Reshaping a nanobody against a BrnT family toxin

The nanobody covered a patch of strands and neighbouring loops on a BrnT family toxin from Pseudomonadota, a surface that mixed hydrophobic side chains with charged ones. All structures and effects described here were computed from models of the interface, and none was measured.

Target: MEISFDPAKSERNVRERGLPFTMAREFEWDSAVIEEDVRVDYGERRYCAFGYIAVRLFALVFTPRAGKIHVISLRKANSREVKRYAET

Starting nanobody: QVQLVESGGGLVQSGDSLRLSCTASGRIFSLNLMGWYRQAPGKRRELVADIFFNGTTLYADSVKGRFTISRDNTKDTVYLQMNSLKPEDTAVYYCNANDFSRGENYWGKGTQVTVSS

Predicted structure:
Amino acid sequence: MEISFDPAKSERNVRERGLPFTMAREFEWDSAVIEEDVRVDYGERRYCAFGYIAVRLFALVFTPRAGKIHVISLRKANSREVKRYAET
Amino acid sequence: QVQLVESGGGLVQSGDSLRLSCTASGRIFSLNLMGWYRQAPGKRRELVADIFFNGTTLYADSVKGRFTISRDNTKDTVYLQMNSLKPEDTAVYYCNANDFSRGENYWGKGTQVTVSS
Repeated sequence: MEISFDPAKSERNVRERGLPFTMAREFEWDSAVIEEDVRVDYGERRYCAFGYIAVRLFALVFTPRAGKIHVISLRKANSREVKRYAET
Repeated sequence: QVQLVESGGGLVQSGDSLRLSCTASGRIFSLNLMGWYRQAPGKRRELVADIFFNGTTLYADSVKGRFTISRDNTKDTVYLQMNSLKPEDTAVYYCNANDFSRGENYWGKGTQVTVSS
């Protein structure tokens, strides 16, 4: 899986959440639930995927860019999102 | 070396249906996102529908309930069934494919859809 990201954003995410964006390489796409992120106008299309990295569910915000998954945000799914994922 | 070839466009009347096809030639692997975009004269190109390799679909609000995207991975083909067509759907429709395993993105040449009232 080819990914890209802003290194400064990844470093911030490590400081704030302990999650480097390089973790997205292990994201399990086959079982992911993907939706368009339309709540904020970003000037480009953004997608939110809920999927596993190892045994835990994550929310990955990304945009397709030059054939790569450009990672914008990575966080653990909250309990409501875990329940919603299980009902899908 | 992947090329996307669209077909199925044409001139139809309001309320008609059309089915677009897009076939990839060359090597496309299973880890991809395929979709349809459209561009009307004087407007920006906009997403119509996307389908991920796992079958997850996304639609623009303007086409929900009328258009259906599907794919046949054995033929490397994506389809757009367009029902209840409106003059506002008039545009050039472009196929797009992202091969995330190779970091590659492809566009078709486009196919014209014209809906007359």

Numbering runs sequentially along each chain, without an antibody scheme. Substitutions were always in the nanobody, and each step was built on and compared with the best design so far.

The first step changed Asp50 to Met, Phe100 to Trp and Ser101 to Lys. In CDR2, Asp50 had hydrogen-bonded to target Tyr47. In CDR3, Phe100 had rested against target Met1, Pro64 and Gly67 through Ile69, while Ser101 grazed target Glu2. The variant was predicted to bind far worse and had no reliable placement. Losing a hydrogen bond while enlarging a well-surrounded ring may have been responsible.

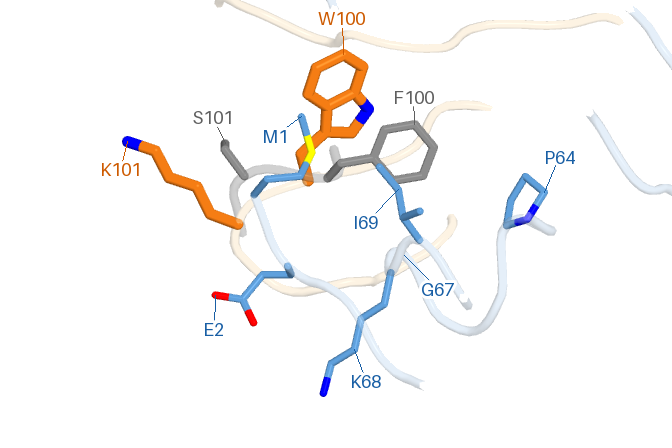
Phe100 to Trp and Ser101 to Lys on the earlier pose near target Met1, Glu2 and Ile69, with old side chains gray, new ones orange and target residues blue. Each close-up shows one of several predicted models, with close polar atoms joined by dashes; some don't hold up in repeat predictions, and the text doesn't count them.

Next came Leu33 to Asn in CDR1, Leu58 to Asp and Gly103 to Thr. Leu58 had lain against target Glu35, Glu36 and Tyr47, while the others made only glancing contacts. These substitutions were predicted to impair binding severely, leaving the pose uncertain. Aspartate beside the target's glutamates could have been repelled.

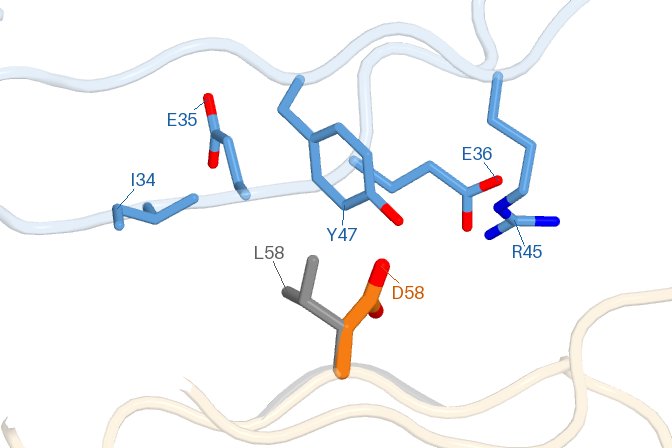
Leu58 to Asp on the earlier pose, near target Glu35, Glu36 and Tyr47.

Asp50 to Lys was combined with Phe52 to Leu and Glu104 to Val. Asp50 had bonded to target Tyr47, Phe52 had nestled against target Ile34, Tyr47 and Phe62, and Glu104 had skimmed target Gly67. By the model, binding became much less likely, with no dependable pose. Lysine would have brought positive charge near target Arg45, and leucine may have underfilled the ring's place.

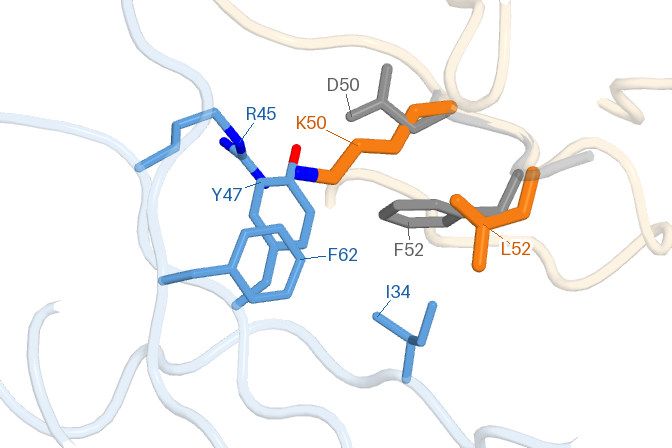
Phe52 to Leu and Asp50 to Lys on the earlier pose, near target Ile34, Arg45 and Phe62.

Another step made Leu31 to Ala, Asp50 to Tyr and Phe53 to Tyr. Leu31 had lacked a lasting contact, Asp50 had held target Tyr47, and Phe53 had leaned on target Trp29 and Asp30. The complex was predicted to be greatly destabilized, and its arrangement was unclear. A bulky ring at position 50 possibly crowded the interface.

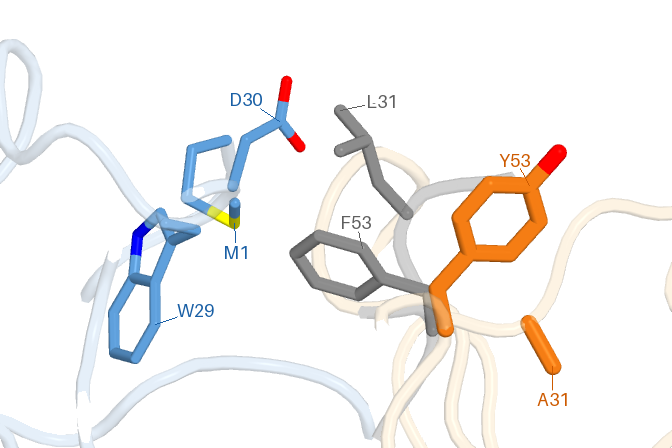
Phe53 to Tyr and Leu31 to Ala on the earlier pose, near target Trp29 and Asp30.

Glu104 to Tyr and Asn105 to Thr altered CDR3 residues that had only brushed the target's loop around Gly67. Predicted binding was much worse. Thr105 settled against target Ala66 and Gly67, but Tyr104 found no stable partner and the pose shifted. Backbone hydrogen bonds from Asn54 to target Ala32 and from Phe100 to target Glu2 disappeared, perhaps outweighing the new packing.

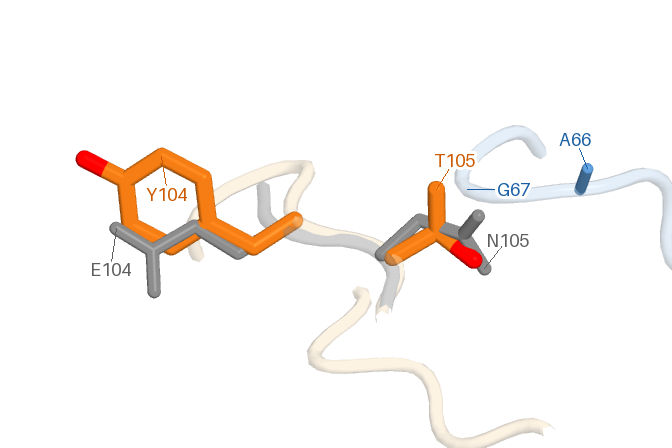
Asn105 to Thr and Glu104 to Tyr near target Ala66 and Gly67, with the old binder laid onto the new pose.

Asp50 to Glu and Thr56 to Val changed the CDR2 residues touching target Tyr47 and Ile34, respectively. The pair was predicted to impair binding. The longer Glu50 kept the hydrogen bond and added a salt bridge to target Arg45, and Val56 still met target Ile34. Asn54 lost its bond to the target backbone, a possible cost, but the contacts did not clearly explain the result.

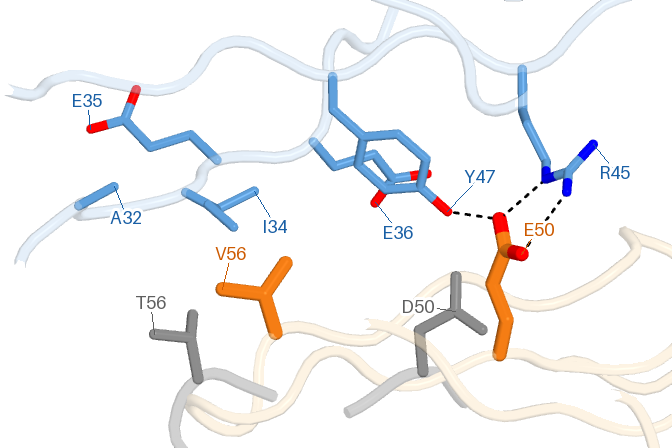
Asp50 to Glu and Thr56 to Val, with target Ile34, Arg45 and Tyr47.

Leu33 to Met and Phe100 to His replaced a light touch on target Pro64 and the ring lying between target Met1 and Ile69. This design was far less likely to bind, by the model, and could not be placed reliably. The smaller, more polar histidine probably suited those hydrophobic neighbours poorly.

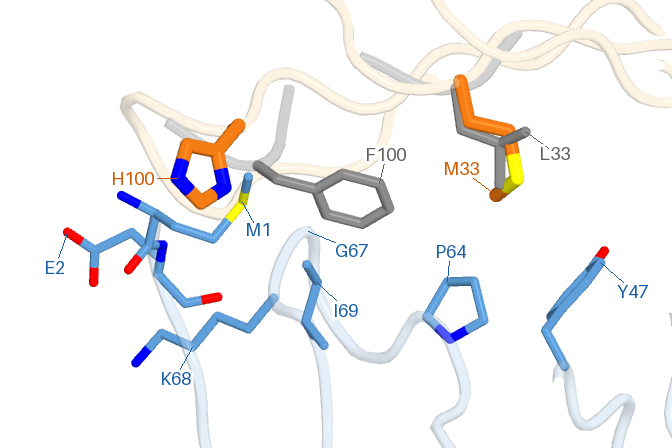
Phe100 to His and Leu33 to Met on the earlier pose, near target Met1, Pro64 and Ile69.

Then came Phe53 to Trp, Asn54 to Gly and Asp99 to His. Phe53 had contacted target Trp29 and Asp30, Asn54 had bonded to the backbone of target Ala32, and Asp99 had grazed target Gly67. A large loss of binding was predicted, with no trustworthy pose. Glycine removed a hydrogen-bonding side chain and may also have loosened CDR2.

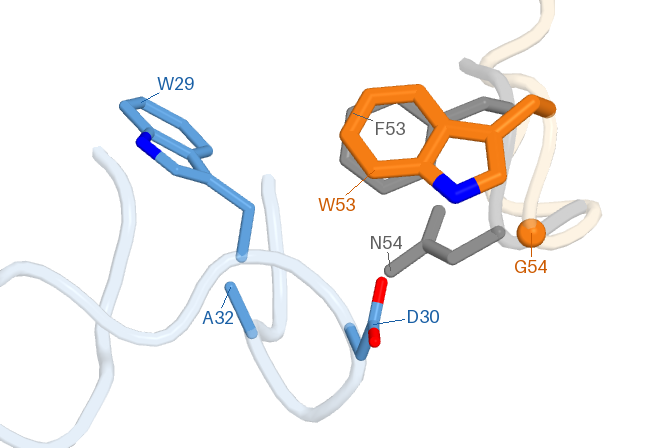
Phe53 to Trp and Asn54 to Gly on the earlier pose, near target Trp29, Asp30 and Ala32.

Asp50 to Glu returned alongside Phe53 to Arg and Ser101 to Asp. The old residues had touched target Tyr47, Trp29 and Asp30, and, faintly, Glu2. The combination was predicted to improve binding greatly and became the best design so far. Glu50 bridged to target Arg45 while holding target Tyr47. Nanobody Tyr37 also bonded to that arginine, and Thr56 to the backbone of target Ile34. Arg53 and Asp101 made little contact, but their charges may have mattered, since the same salt bridge had not sufficed earlier.

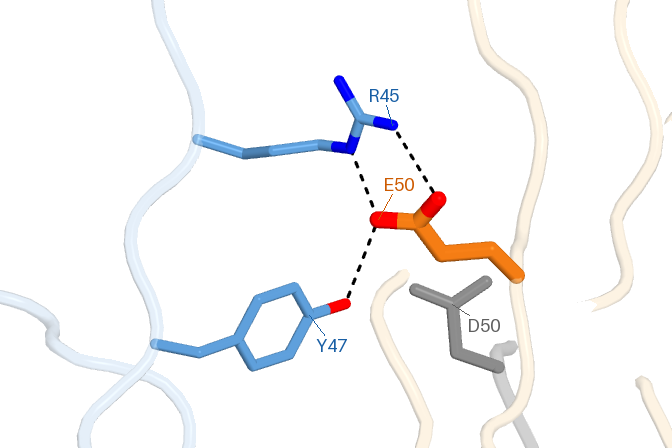
Asp50 to Glu, with target Arg45 and Tyr47.

On this new background, Asn54 to Thr and Leu58 to Arg replaced the bond to target Ala32 and the packing against target Glu36, Arg45 and Tyr47. The model predicted much worse binding. Arg58 gained a salt bridge to target Glu36, but Thr54 made no hydrogen bond and Phe100 lost its hold on target Met1 and Glu2. The new charge pair apparently could not compensate.

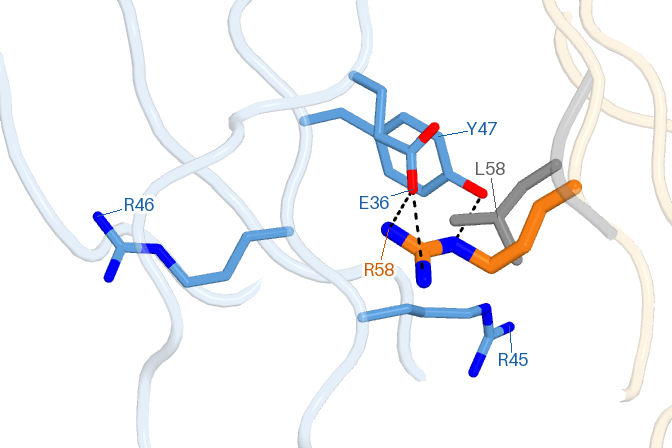
Leu58 to Arg, with target Glu36, Arg45 and Tyr47.

Glu50 to Ile was tried with Arg53 to Lys and Asn105 to Val. Glu50 had engaged target Arg45 and Tyr47, Arg53 had been largely free, and Asn105 had touched target Ala66. These changes were predicted to destabilize the complex sharply, and no convincing pose emerged. Isoleucine can form neither a salt bridge nor a side-chain hydrogen bond, a likely cause.

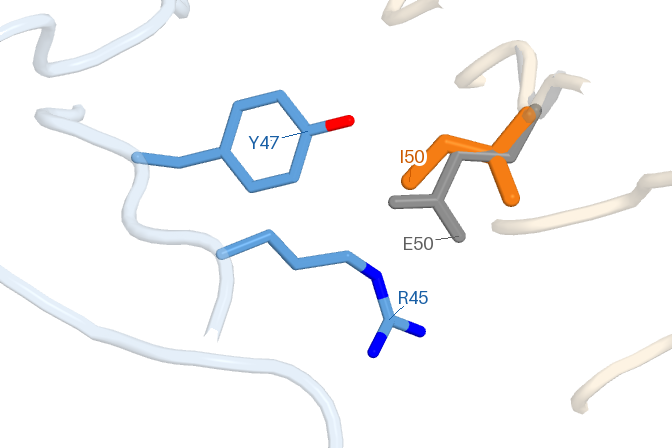
Glu50 to Ile on the earlier pose, near target Arg45 and Tyr47.

Phe52 to Leu, Leu58 to Phe and Phe100 to Tyr altered the packing around target Phe62, Arg45 and Ile69, respectively. The result was predicted to bind far worse, without a secure pose. Shrinking one ring and adding a hydroxyl to another may have spoiled the hydrophobic fit.

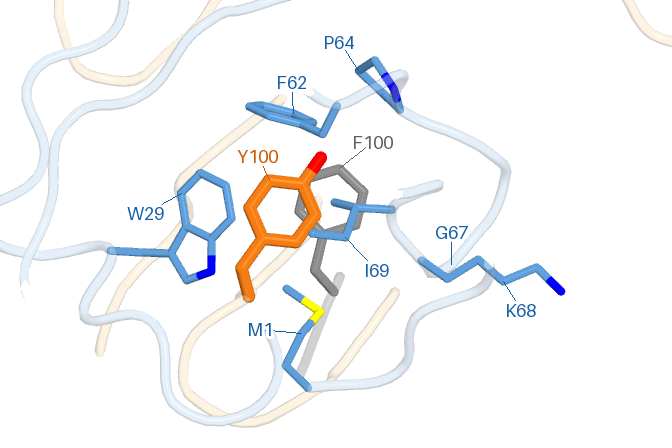
Phe100 to Tyr, with target Met1, Pro64 and Ile69.

Phe52 to Ile and Asn54 to Tyr exchanged the ring against target Ile34, Tyr47 and Phe62 and the amide bonded to target Ala32. Binding was much less likely, by the model, and the placement was unresolved. Branched isoleucine probably could not mimic a flat ring, though the bulky tyrosine may have contributed.

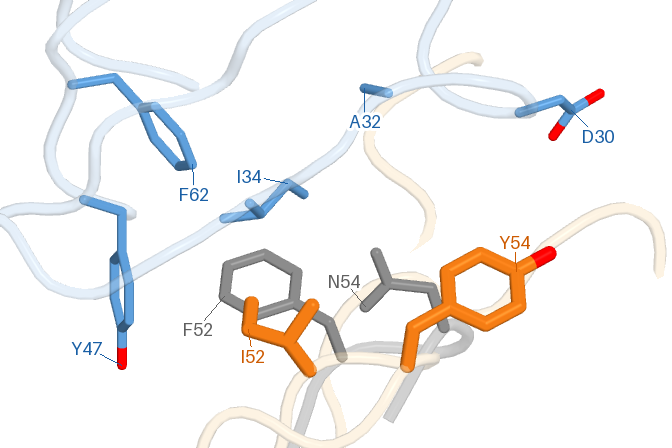
Phe52 to Ile and Asn54 to Tyr, with target Ala32, Ile34 and Phe62.

Thr56 to Val was then paired with Leu58 to Tyr. Thr56 had touched target Ile34 and bonded to its backbone, and Leu58 had spanned target Glu36, Arg45 and Tyr47. The design was predicted to bind better, and both substitutions were kept. Val56 spread across target Ile34, Glu36 and Tyr47, Tyr58 lay against target Arg45, and Asn54 took over the backbone bond. Phe100 traded target Met1 and Glu2 for Trp29, and Tyr37 lost its hydrogen bond. Valine's earlier showing suggested that its value depended on its neighbours.

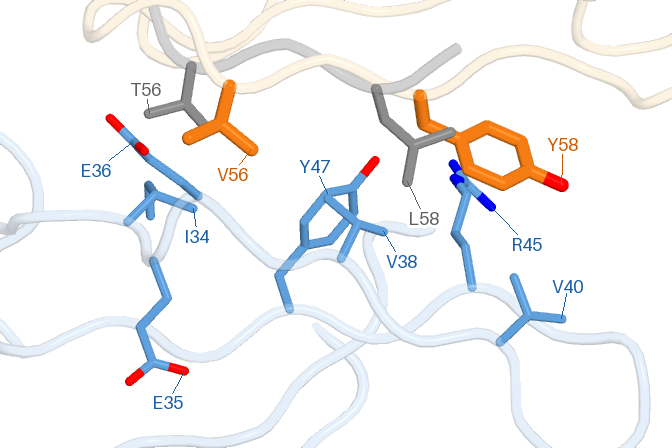
Thr56 to Val and Leu58 to Tyr, with target Ile34, Glu36, Arg45 and Tyr47.

In CDR1 came Phe29 to Ile, Ser30 to Asn and Asn32 to Thr. Ser30 had hydrogen-bonded to target Asp30, which the other two merely brushed. The trio was predicted to stabilize the complex and was carried forward. Asn30 kept the bond and added packing, while Ile29 and Thr32 made no lasting contact. Phe100 gained target Met1 and Phe62, so a snugger fit may have offset Asp99 approaching the like-charged target Asp30.

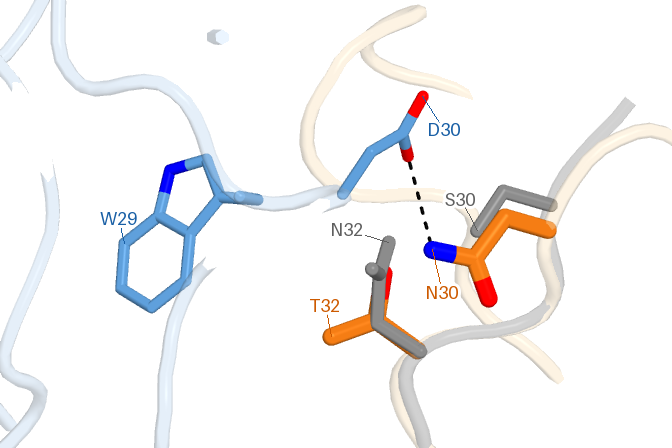
Ser30 to Asn and Asn32 to Thr, with target Trp29 and Asp30.

Leu33 to Met accompanied Phe100 to Gly and Arg102 to Gly. Leu33 had rested on target Pro64, Phe100 on target Met1, Trp29, Phe62 and Ile69, and Arg102 had formed a salt bridge with target Asp30. Binding was predicted to be heavily impaired, with no credible pose. The glycines removed both ring and charge, and probably made CDR3 floppier.

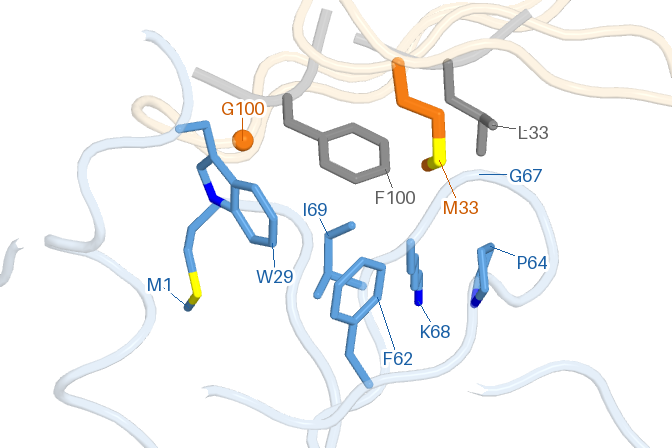
Phe100 to Gly and Leu33 to Met, with target Trp29, Phe62, Pro64 and Ile69.

Val56 to His and Asn105 to Thr changed residues lying against the target's Ile34 to Glu36 stretch and Tyr47, and against its Gly67, respectively. The variant was predicted to bind much worse. Both newcomers kept those partners, but Asp101 and Arg102 lost contact with target Asp30, suggesting an indirect disturbance of CDR3.

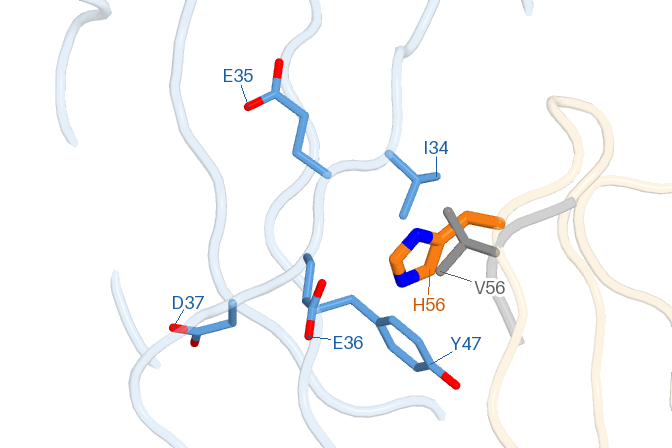
Val56 to His, with target Ile34, Glu35, Glu36 and Tyr47.

Glu50 to Asp and Val56 to Thr restored starting residues where the design had gripped target Arg45, Tyr47 and Ile34 through Glu36. The reversal was predicted to destabilize the complex greatly. Asp50 kept the salt bridge but lost target Tyr47, while Thr56 retained only that tyrosine. A shorter acid and a more polar neighbour apparently fitted this background poorly.

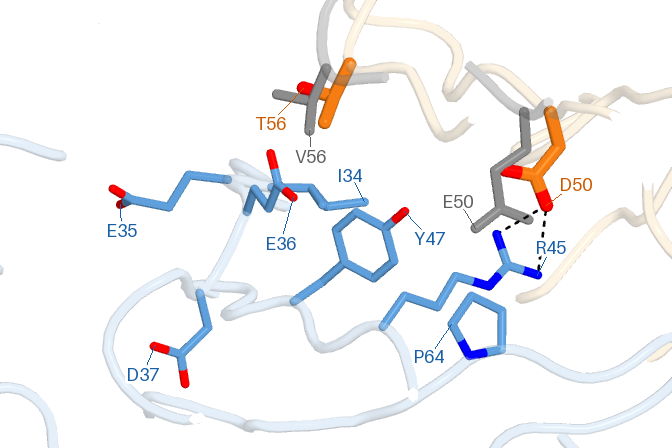
Val56 to Thr and Glu50 to Asp, with target Ile34, Arg45 and Tyr47.

The best design overall carried Ile29, Asn30, Thr32, Glu50, Arg53, Val56, Tyr58 and Asp101. It was predicted to bind far better than the start, with a confidently modelled interface.

Final nanobody: QVQLVESGGGLVQSGDSLRLSCTASGRIINLTLMGWYRQAPGKRRELVAEIFRNGVTYYADSVKGRFTISRDNTKDTVYLQMNSLKPEDTAVYYCNANDFDRGENYWGKGTQVTVSS

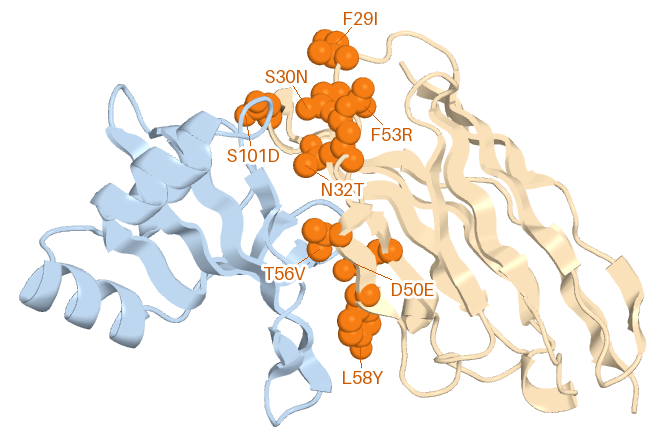
The final complex, with the target pale blue, the nanobody pale orange and substituted side chains as orange spheres.

Because substitutions came in groups, the lessons for single positions remain inferences. On the target's strands, the predictions favored glutamate at nanobody position 50 to reach both Arg45 and Tyr47, phenylalanine at 52 against Ile34 and Phe62, and asparagine at 54 to bond with the backbone, with Val56 and Tyr58 together extending the packing. On the loops, they favored nanobody Phe100 among the target's Met1, Trp29 and Ile69, and nanobody Asn30, Asp101 and Arg102 around target Asp30. They disfavored designs that replaced Phe52, Asn54 or Phe100, removed the acid at 50, or put a charge at 58.